An arginine projects from a helix of the target, offering a binder both a positive charge to pair with and a long side chain to lie against. Two tyrosines and a leucine share the surface beside it. The target is an AbiEi antitoxin C-terminal domain-containing protein from the DPANN group, and the design is a 93-residue minibinder.

Target sequence: MNKSGIDALKRYPVFGIKDIANVLKKSREYASLVAYRLKKRGELQEIEKGKYTFESDPFVVASWIVWPSYISSWAALNYYKMTEQLPFTIHIISTRKRKKKTVYFGNAAIEFIKIRQSAFLGYRRVGYQGRGIFVAEKEKAVVDALMAKKMSLPEAAEIIKENRRKVSIRRLYCYAKNARGLLKKLRRELEG

Starting binder sequence: DDEDDEDDEDDEGDNSLRSILRKIARILNYFRAVYIEFLDPEDPLTIEEAEGMIEKKLRGYNRNRPVNRALRQLFQRLSRILLAQLRIIRAQQ

Folding the sequences together gives this model.
Amino acid sequence: MNKSGIDALKRYPVFGIKDIANVLKKSREYASLVAYRLKKRGELQEIEKGKYTFESDPFVVASWIVWPSYISSWAALNYYKMTEQLPFTIHIISTRKRKKKTVYFGNAAIEFIKIRQSAFLGYRRVGYQGRGIFVAEKEKAVVDALMAKKMSLPEAAEIIKENRRKVSIRRLYCYAKNARGLLKKLRRELEG
Amino acid sequence: DDEDDEDDEDDEGDNSLRSILRKIARILNYFRAVYIEFLDPEDPLTIEEAEGMIEKKLRGYNRNRPVNRALRQLFQRLSRILLAQLRIIRAQQ
């Protein structure tokens, strides 16, 4: 196998058979053979059918499986060190429909949550272990978790109060305002 | 564990001669790829690897139509010829 061509694939967090064929300048059949050989040697992992990675950390790959998408909810809060718990489930917000909403990779479940285009905001590209990944802002991670029913209002209030210096209450309410009925409930929980 | 869905995507309702010839060409391209990797001077494909890959391809054939069963039989027969030749080549080294 062409070592320099395979090393060039490592710049992609996630890639498919077409990417292998293009990088190696070979047929689809040849690229499929290369993927099989690398997978049998334990050098390559298949995240889902036709999507491969050299990475082992689910945080590195999660926001690259479907584009556009970003890491949110408990996993994003863990990234910001606002919770000590390592999430088994990494929630990915996307505007894309998927047949399979959950993909298992490494020791994690990657769960895709589809939202409306108008709510697909409040995330940024950040560095993680030498890679770019897409992660919700702290405030949006809480709003996303509440809207997806992955977090209760008391849980959200606890996290916000414990991390008050890291969180903009103004920005939190701004994101919550765009979610039907959430702002009033959240204000009551935090103020009352 | 079945990762071979190519037959489902390409086989839907098309039994034209052109489609059949395209599928035969893909079989030949696959064996060419095996041969190229077998002769790789730095990281040659082993006969055990070739056998495993061929077995996986055979498991992936959709047998819902006579033409697909015929294509599977063609693949199987050609793979036996290929593997026999690879064994001869390796034994001469």
């Amino acid at each position: 196998m062409n070592k320099s061509g395979i090393d060039a694939l490592k710049r992609y967090p996630v890639f498919g058979i077409k990417d292998i064929a293009n990088v190696l300048k070979k047929s689809r059949e040849y690229a499929s053979l290369v993927a099989y050989r690398l997978k049998k040697r334990g050098e390559l992992q298949e995240i889902e059918k036709g999507k491969y990675t050299f990475e082992s950390d689910p945080f590195v790959v999660a926001s690259w499986i479907v584009w556009p998408s970003y890491i949110s909810s408990w996993a994003a809060l863990n990234y910001y060190k606002m919770t000590e718990q390592l999430p088994f489930t990494i929630h990915i917000i996307s505007t894309r429909k998927r047949k399979k909403k959950t993909v298992y990779f490494g020791n994690a479940a990657i769960e895709f949550i589809k939202i409306r285009q108008s709510a697909f905001l409040g995330y940024r590209r950040v560095g993680y272990q030498g890679r770019g990944i897409f992660v919700a802002e702290k405030e949006k991670a809480v709003v996303d978790a509440l809207m997806a029913k992955k977090m209760s209002l008391p849980e959200a209030a606890e996290i916000i109060k414990e991390n008050r210096r890291k969180v903009s209450i103004r920005r939190l309410y701004c994101y919550a305002k765009n979610a039907r009925g959430l702002l009033k409930k959240l204000r009551r929980e935090l103020e009352g | 564990d079945d990762e071979d869905d190519e037959d489902d995507e390409d086989d839907e309702g098309d039994n034209s001669l052109r489609s059949i010839l395209r599928k035969i060409a893909r079989i030949l391209n696959y064996f060419r790829a095996v041969y190229i990797e077998f002769l790789d001077p730095e990281d040659p494909l082993t006969i055990e690897e070739a056998e495993g890959m061929i077995e996986k391809k055979l498991r992936g054939y959709n047998r819902n139509r006579p033409v697909n069963r015929a294509l599977r039989q063609l693949f199987q027969r050609l793979s036996r010829i290929l593997l026999a030749q690879l064994r001869i080549i390796r034994a001469q080294q």

All structures and outcomes here are computed rather than measured, with each effect judged by comparing predicted interfaces.

At the outset, that arginine, target Arg37, forms salt bridges with binder Glu37 in the first helix, Glu49 in the second and Asp43 in the loop between them. Each trial alters the template, meaning the best design so far.

Trial 1 puts glutamate in place of Ile36 in the binder's first helix, and the modelled interaction gets stronger. The isoleucine only grazes target Tyr30, whereas the glutamate rests against it and forms a salt bridge with target Lys26. The added charge pair and closer fit plausibly account for the gain. This variant becomes the template.

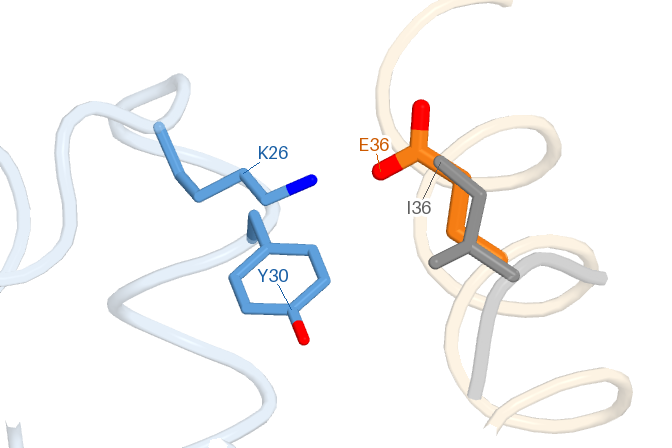
Glutamate in place of binder Ile36 beside target Lys26 and Tyr30, with the old side chain gray, the new one orange and target residues blue. The close-ups each come from a single predicted structure, whose polar contacts are dashed; some don't hold up in repeat predictions, and the text doesn't count them.

In trial 2, lysine in place of Glu6 leaves the modelled interaction about the same. Neither side chain, in the binder's acidic N-terminal loop, keeps a lasting contact with the target, which may be why reversing the charge matters so little. The template stays.

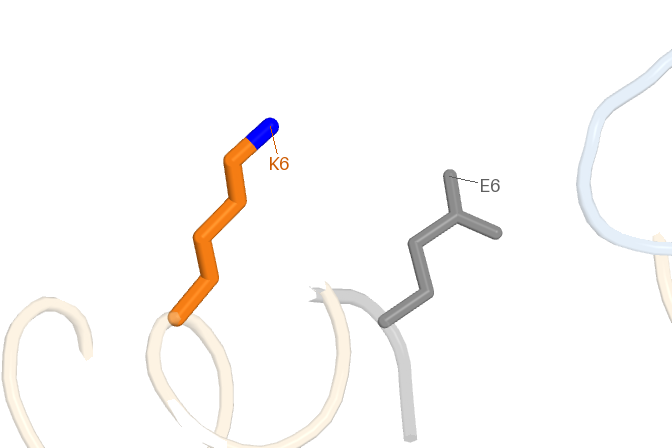
Lysine in place of binder Glu6, with the old binder laid onto the new pose and no target residue near enough to draw.

Trial 3 makes two substitutions in the first helix, isoleucine in place of Glu36 and alanine in place of Glu37, and the modelled interaction strengthens. Binder position 36 gives up its salt bridge to target Lys26, and position 37 loses a hydrogen bond to target Tyr30, contact with Leu33 and a salt bridge to Arg37. Both new side chains lie against target Tyr30. The pose shifts: binder Tyr30 meets target Leu33, binder Ala33 meets target Glu29, and binder Met53 leaves target Leu33.

Both substitutions are carried forward. The new template differs from the starting design only by Ala37, so the alanine is favorable in that background, perhaps because a small side chain lets the helix settle differently. Whether restoring isoleucine helps is not separately tested.

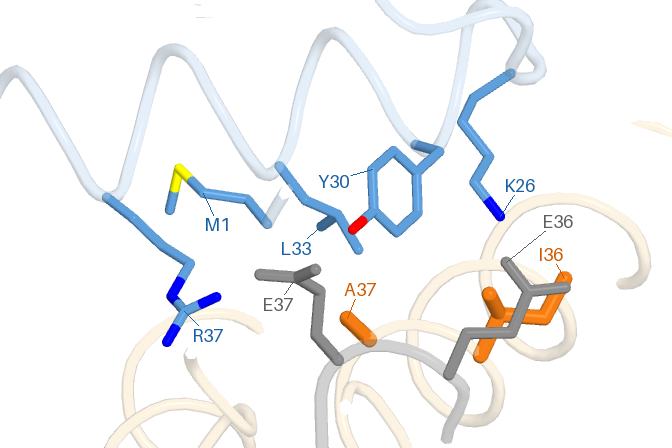
Isoleucine and alanine in place of binder Glu36 and Glu37, with target Met1, Lys26, Tyr30, Leu33 and Arg37.

With leucine in place of Glu49 in the second helix, trial 4 gives a weaker modelled interaction. The glutamate pairs with target Arg37 and Arg41, charges that leucine cannot balance. The binder adopts a different pose, with the leucine against target Tyr12, suggesting that the acid helps set its orientation. The template keeps Glu49.

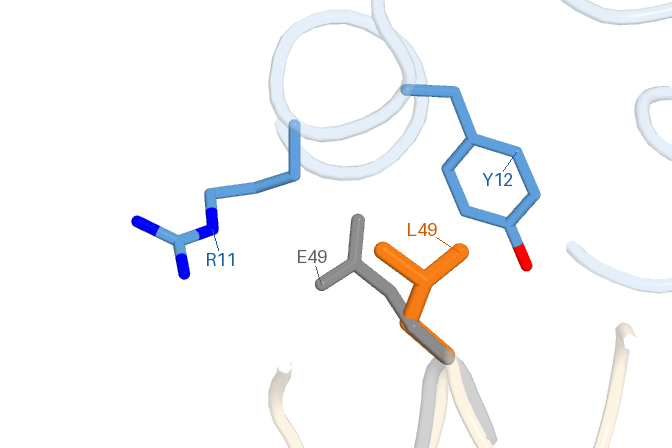
Leucine in place of binder Glu49 near target Arg11 and Tyr12, with the old binder laid onto the new pose.

Trial 5 tries arginine in place of Glu6, with no appreciable change in the modelled interaction. In this template the loop glutamate forms a salt bridge with target Arg28. The arginine touches that residue too, bringing like charges together, while binder Asp8 gains a salt bridge to target Lys49. The loop may be compensating by rearranging. The substitution is not kept.

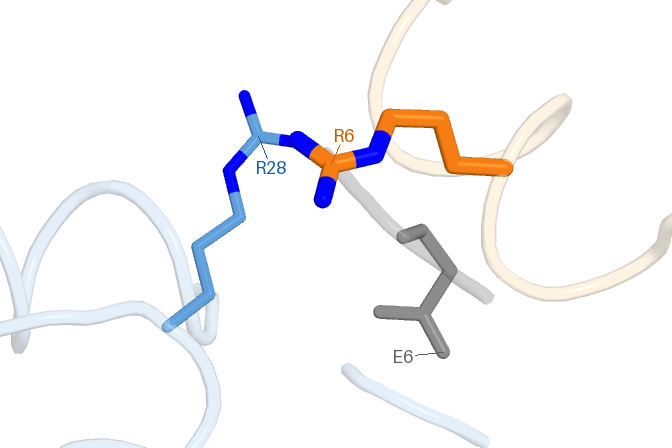
Arginine in place of binder Glu6 beside target Arg28, with the old binder laid onto the new pose.

Phenylalanine in place of Met53, in trial 6, makes the modelled interaction stronger. From the second helix, methionine touches target Tyr36 and Arg37, while phenylalanine spans Ser32, Leu33 and Tyr36. Its broad, rigid ring probably covers this largely nonpolar patch more fully. As the pose shifts, binder Tyr30 moves from target Leu33 to Glu29, binder Leu45 reaches target Leu33, and binder Glu49 settles against target Arg37. Phe53 joins the template.

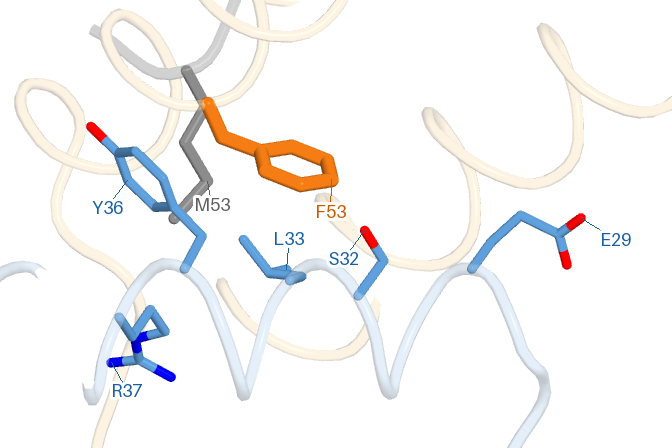
Phenylalanine in place of binder Met53, with target Glu29, Ser32, Leu33, Tyr36 and Arg37.

Trial 7 puts threonine in place of Phe53, and the modelled interaction weakens. Threonine still touches target Leu33 and Tyr36 and adds a backbone hydrogen bond with the latter. However, it does not reach target Ser32, and binder Lys57 loses its hydrogen bond to that serine. A short, polar side chain seems a poor replacement for the ring, so Phe53 stays.

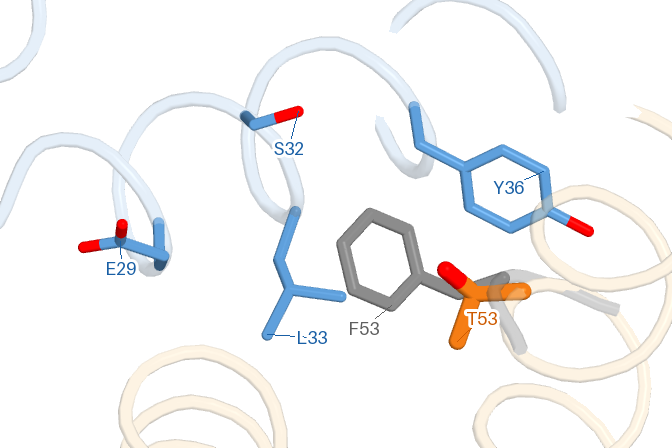
Threonine in place of binder Phe53, with target Glu29, Ser32, Leu33 and Tyr36.

In trial 8, tyrosine in place of Asn29 leaves the modelled interaction much as it was. Either residue leans from the first helix onto target Glu29, and the larger side chain finds no additional partner. The template retains asparagine.

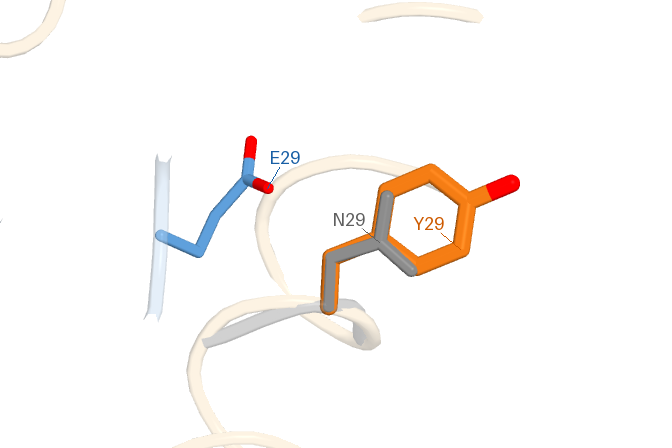
Tyrosine in place of binder Asn29 beside target Glu29.

Trial 9 combines tryptophan in place of Asp7 with aspartate in place of Glu49, and the modelled interaction holds about level. Binder position 7 loses its salt bridge to target Arg28, and the tryptophan finds no stable contact. The shorter acid at position 49 leaves target Arg37 and Arg41 but pairs with Lys40. Keeping a negative charge near this basic patch may be sufficient, although the two effects cannot be separated. Neither substitution is adopted.

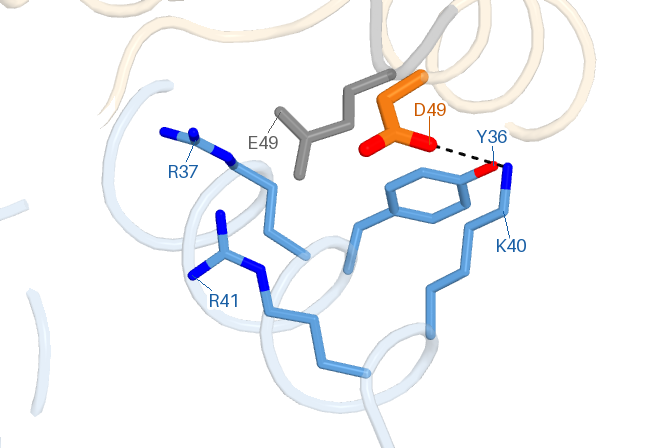
Aspartate in place of binder Glu49, with target Tyr36, Arg37, Lys40 and Arg41.

Valine in place of Leu45, in trial 10, makes little difference to the modelled interaction. From the loop between the helices, leucine reaches target Leu33 and Arg37, while valine reaches only the arginine. The Leu33 contact thus appears dispensable here. Leucine remains in the template.

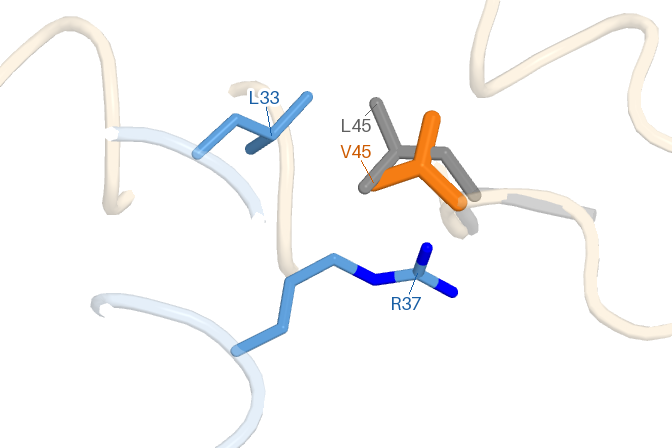
Valine in place of binder Leu45, with target Leu33 and Arg37.

Trial 11 puts glutamate in place of Asp5, and the modelled interaction is essentially unchanged. The longer acid lies against target Lys49, which the aspartate only brushes, but a contact from this probably mobile loop seems to be worth little. The template is unaltered.

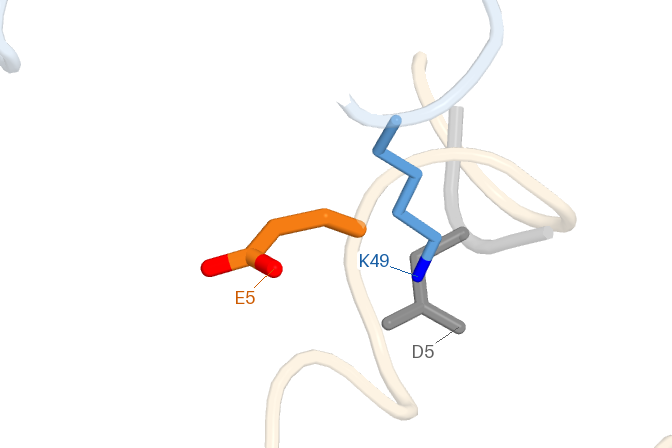
Glutamate in place of binder Asp5 beside target Lys49.

With tryptophan in place of Gly52, in trial 12, the modelled interaction gets far weaker. The glycine, in the second helix, scarcely reaches target Tyr36, whereas tryptophan presses against both Tyr36 and Lys40. These added contacts do not explain the loss, though the bulky ring might crowd the approach of the helix. Gly52 is retained.

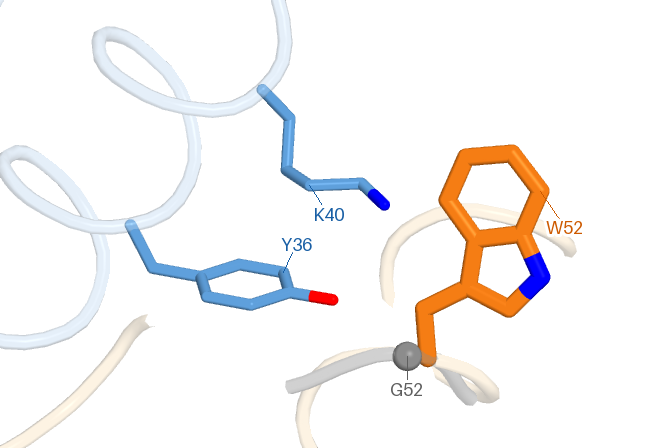
Tryptophan in place of binder Gly52, with target Tyr36 and Lys40.

Trial 13 tests leucine in place of Phe53 and yields a weaker modelled interaction. Leucine keeps contact with target Leu33 and Tyr36 but misses Ser32. The pose shifts, bringing binder Tyr30 and Val34 onto target Leu33. Meanwhile binder Tyr30, Leu45 and Glu49 lose their packing against target Glu29, Leu33 and Arg37, respectively. Since methionine also falls short of phenylalanine, hydrophobicity alone appears insufficient, and the ring's size and shape probably matter. The template keeps Phe53.

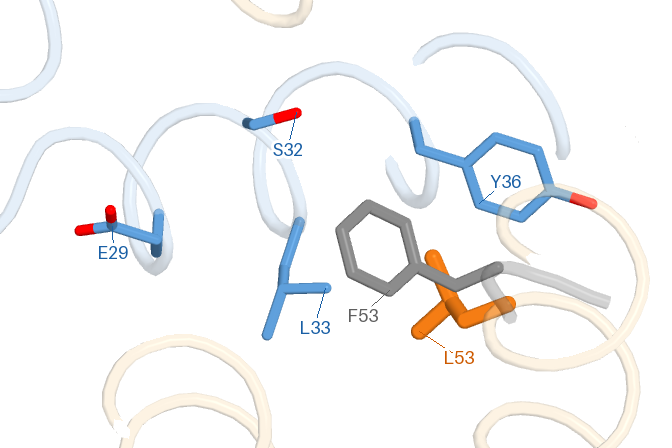
Leucine in place of binder Phe53, with target Glu29, Ser32, Leu33 and Tyr36.

Trial 14 pairs isoleucine in place of Ala33 with aspartate in place of Leu45, and the modelled interaction becomes much weaker. In the template, the alanine sits against target Glu29 and Tyr30, and the leucine against target Leu33 and Arg37. The variant cannot be placed reliably on the target, so its contacts are unknown. Isoleucine may crowd a tight spot, or aspartate may bring charge where nonpolar packing is needed, but neither can be singled out. Both are discarded.

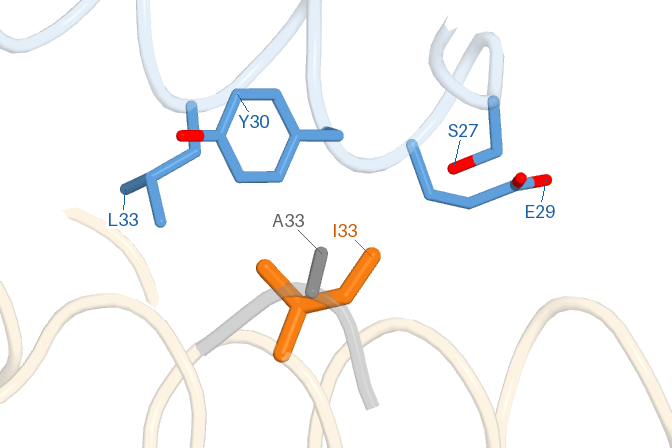
Isoleucine in place of binder Ala33, with target Ser27, Glu29, Tyr30 and Leu33.

In trial 15, lysine in place of Glu49 greatly weakens the modelled interaction. The salt bridges to target Arg37 and Arg41 disappear, and the binder takes a different pose in which the lysine pairs with target Asp19. Repulsion from the basic patch is a likely cause, consistent with the smaller penalty for neutral leucine and the apparent tolerance of aspartate. Glu49 stays.

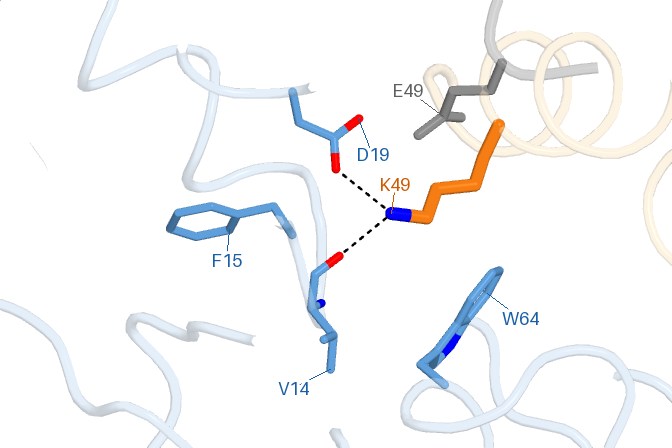
Lysine in place of binder Glu49 near target Val14, Phe15, Asp19 and Trp64, with the old binder laid onto the new pose.

Trial 16 puts glutamine in place of Glu6, and the modelled interaction stays about the same. The glutamate only skims target Ile17, Lys49 and Gly50, and glutamine has no persistent partner. As with lysine and arginine, the side chain here seems to count for little, and the template stands.

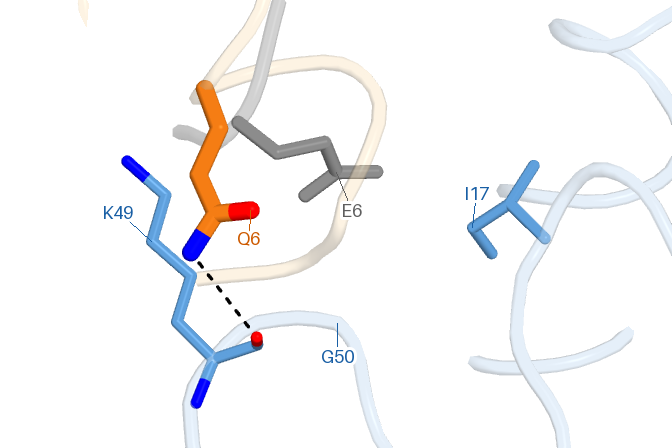
Glutamine in place of binder Glu6, with target Ile17, Lys49 and Gly50.

The best design overall is the template from trial 6, which carries alanine in place of Glu37 and phenylalanine in place of Met53. Its modelled interaction is far stronger than that of the starting design, and its interface is predicted with confidence.

Final binder sequence: DDEDDEDDEDDEGDNSLRSILRKIARILNYFRAVYIAFLDPEDPLTIEEAEGFIEKKLRGYNRNRPVNRALRQLFQRLSRILLAQLRIIRAQQ

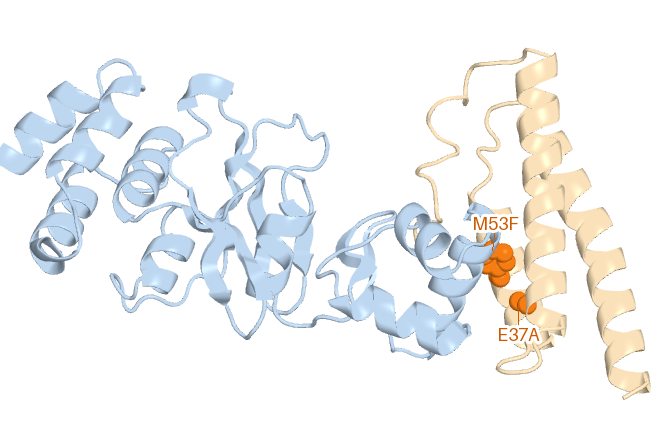
The whole final complex, with the target pale blue, the binder pale orange and the side chains that differ from the start as orange spheres.

Against this target, the predictions favor a binder that combines nonpolar coverage with complementary charge. They prefer phenylalanine at binder position 53, covering target Ser32, Leu33 and Tyr36, and an acid at position 49, facing target Arg37 and Arg41. Binder Asp43 pairs with the same arginines, though it is never varied. Alanine is favored over glutamate at binder position 37, and either leucine or valine serves at position 45. Substitutions at position 29 and in the N-terminal loop bring no predicted gain.

The predictions disfavor smaller side chains at binder position 53, a nonpolar or especially a positive residue at 49, the bulk of tryptophan at 52, and isoleucine at 33 combined with aspartate at 45.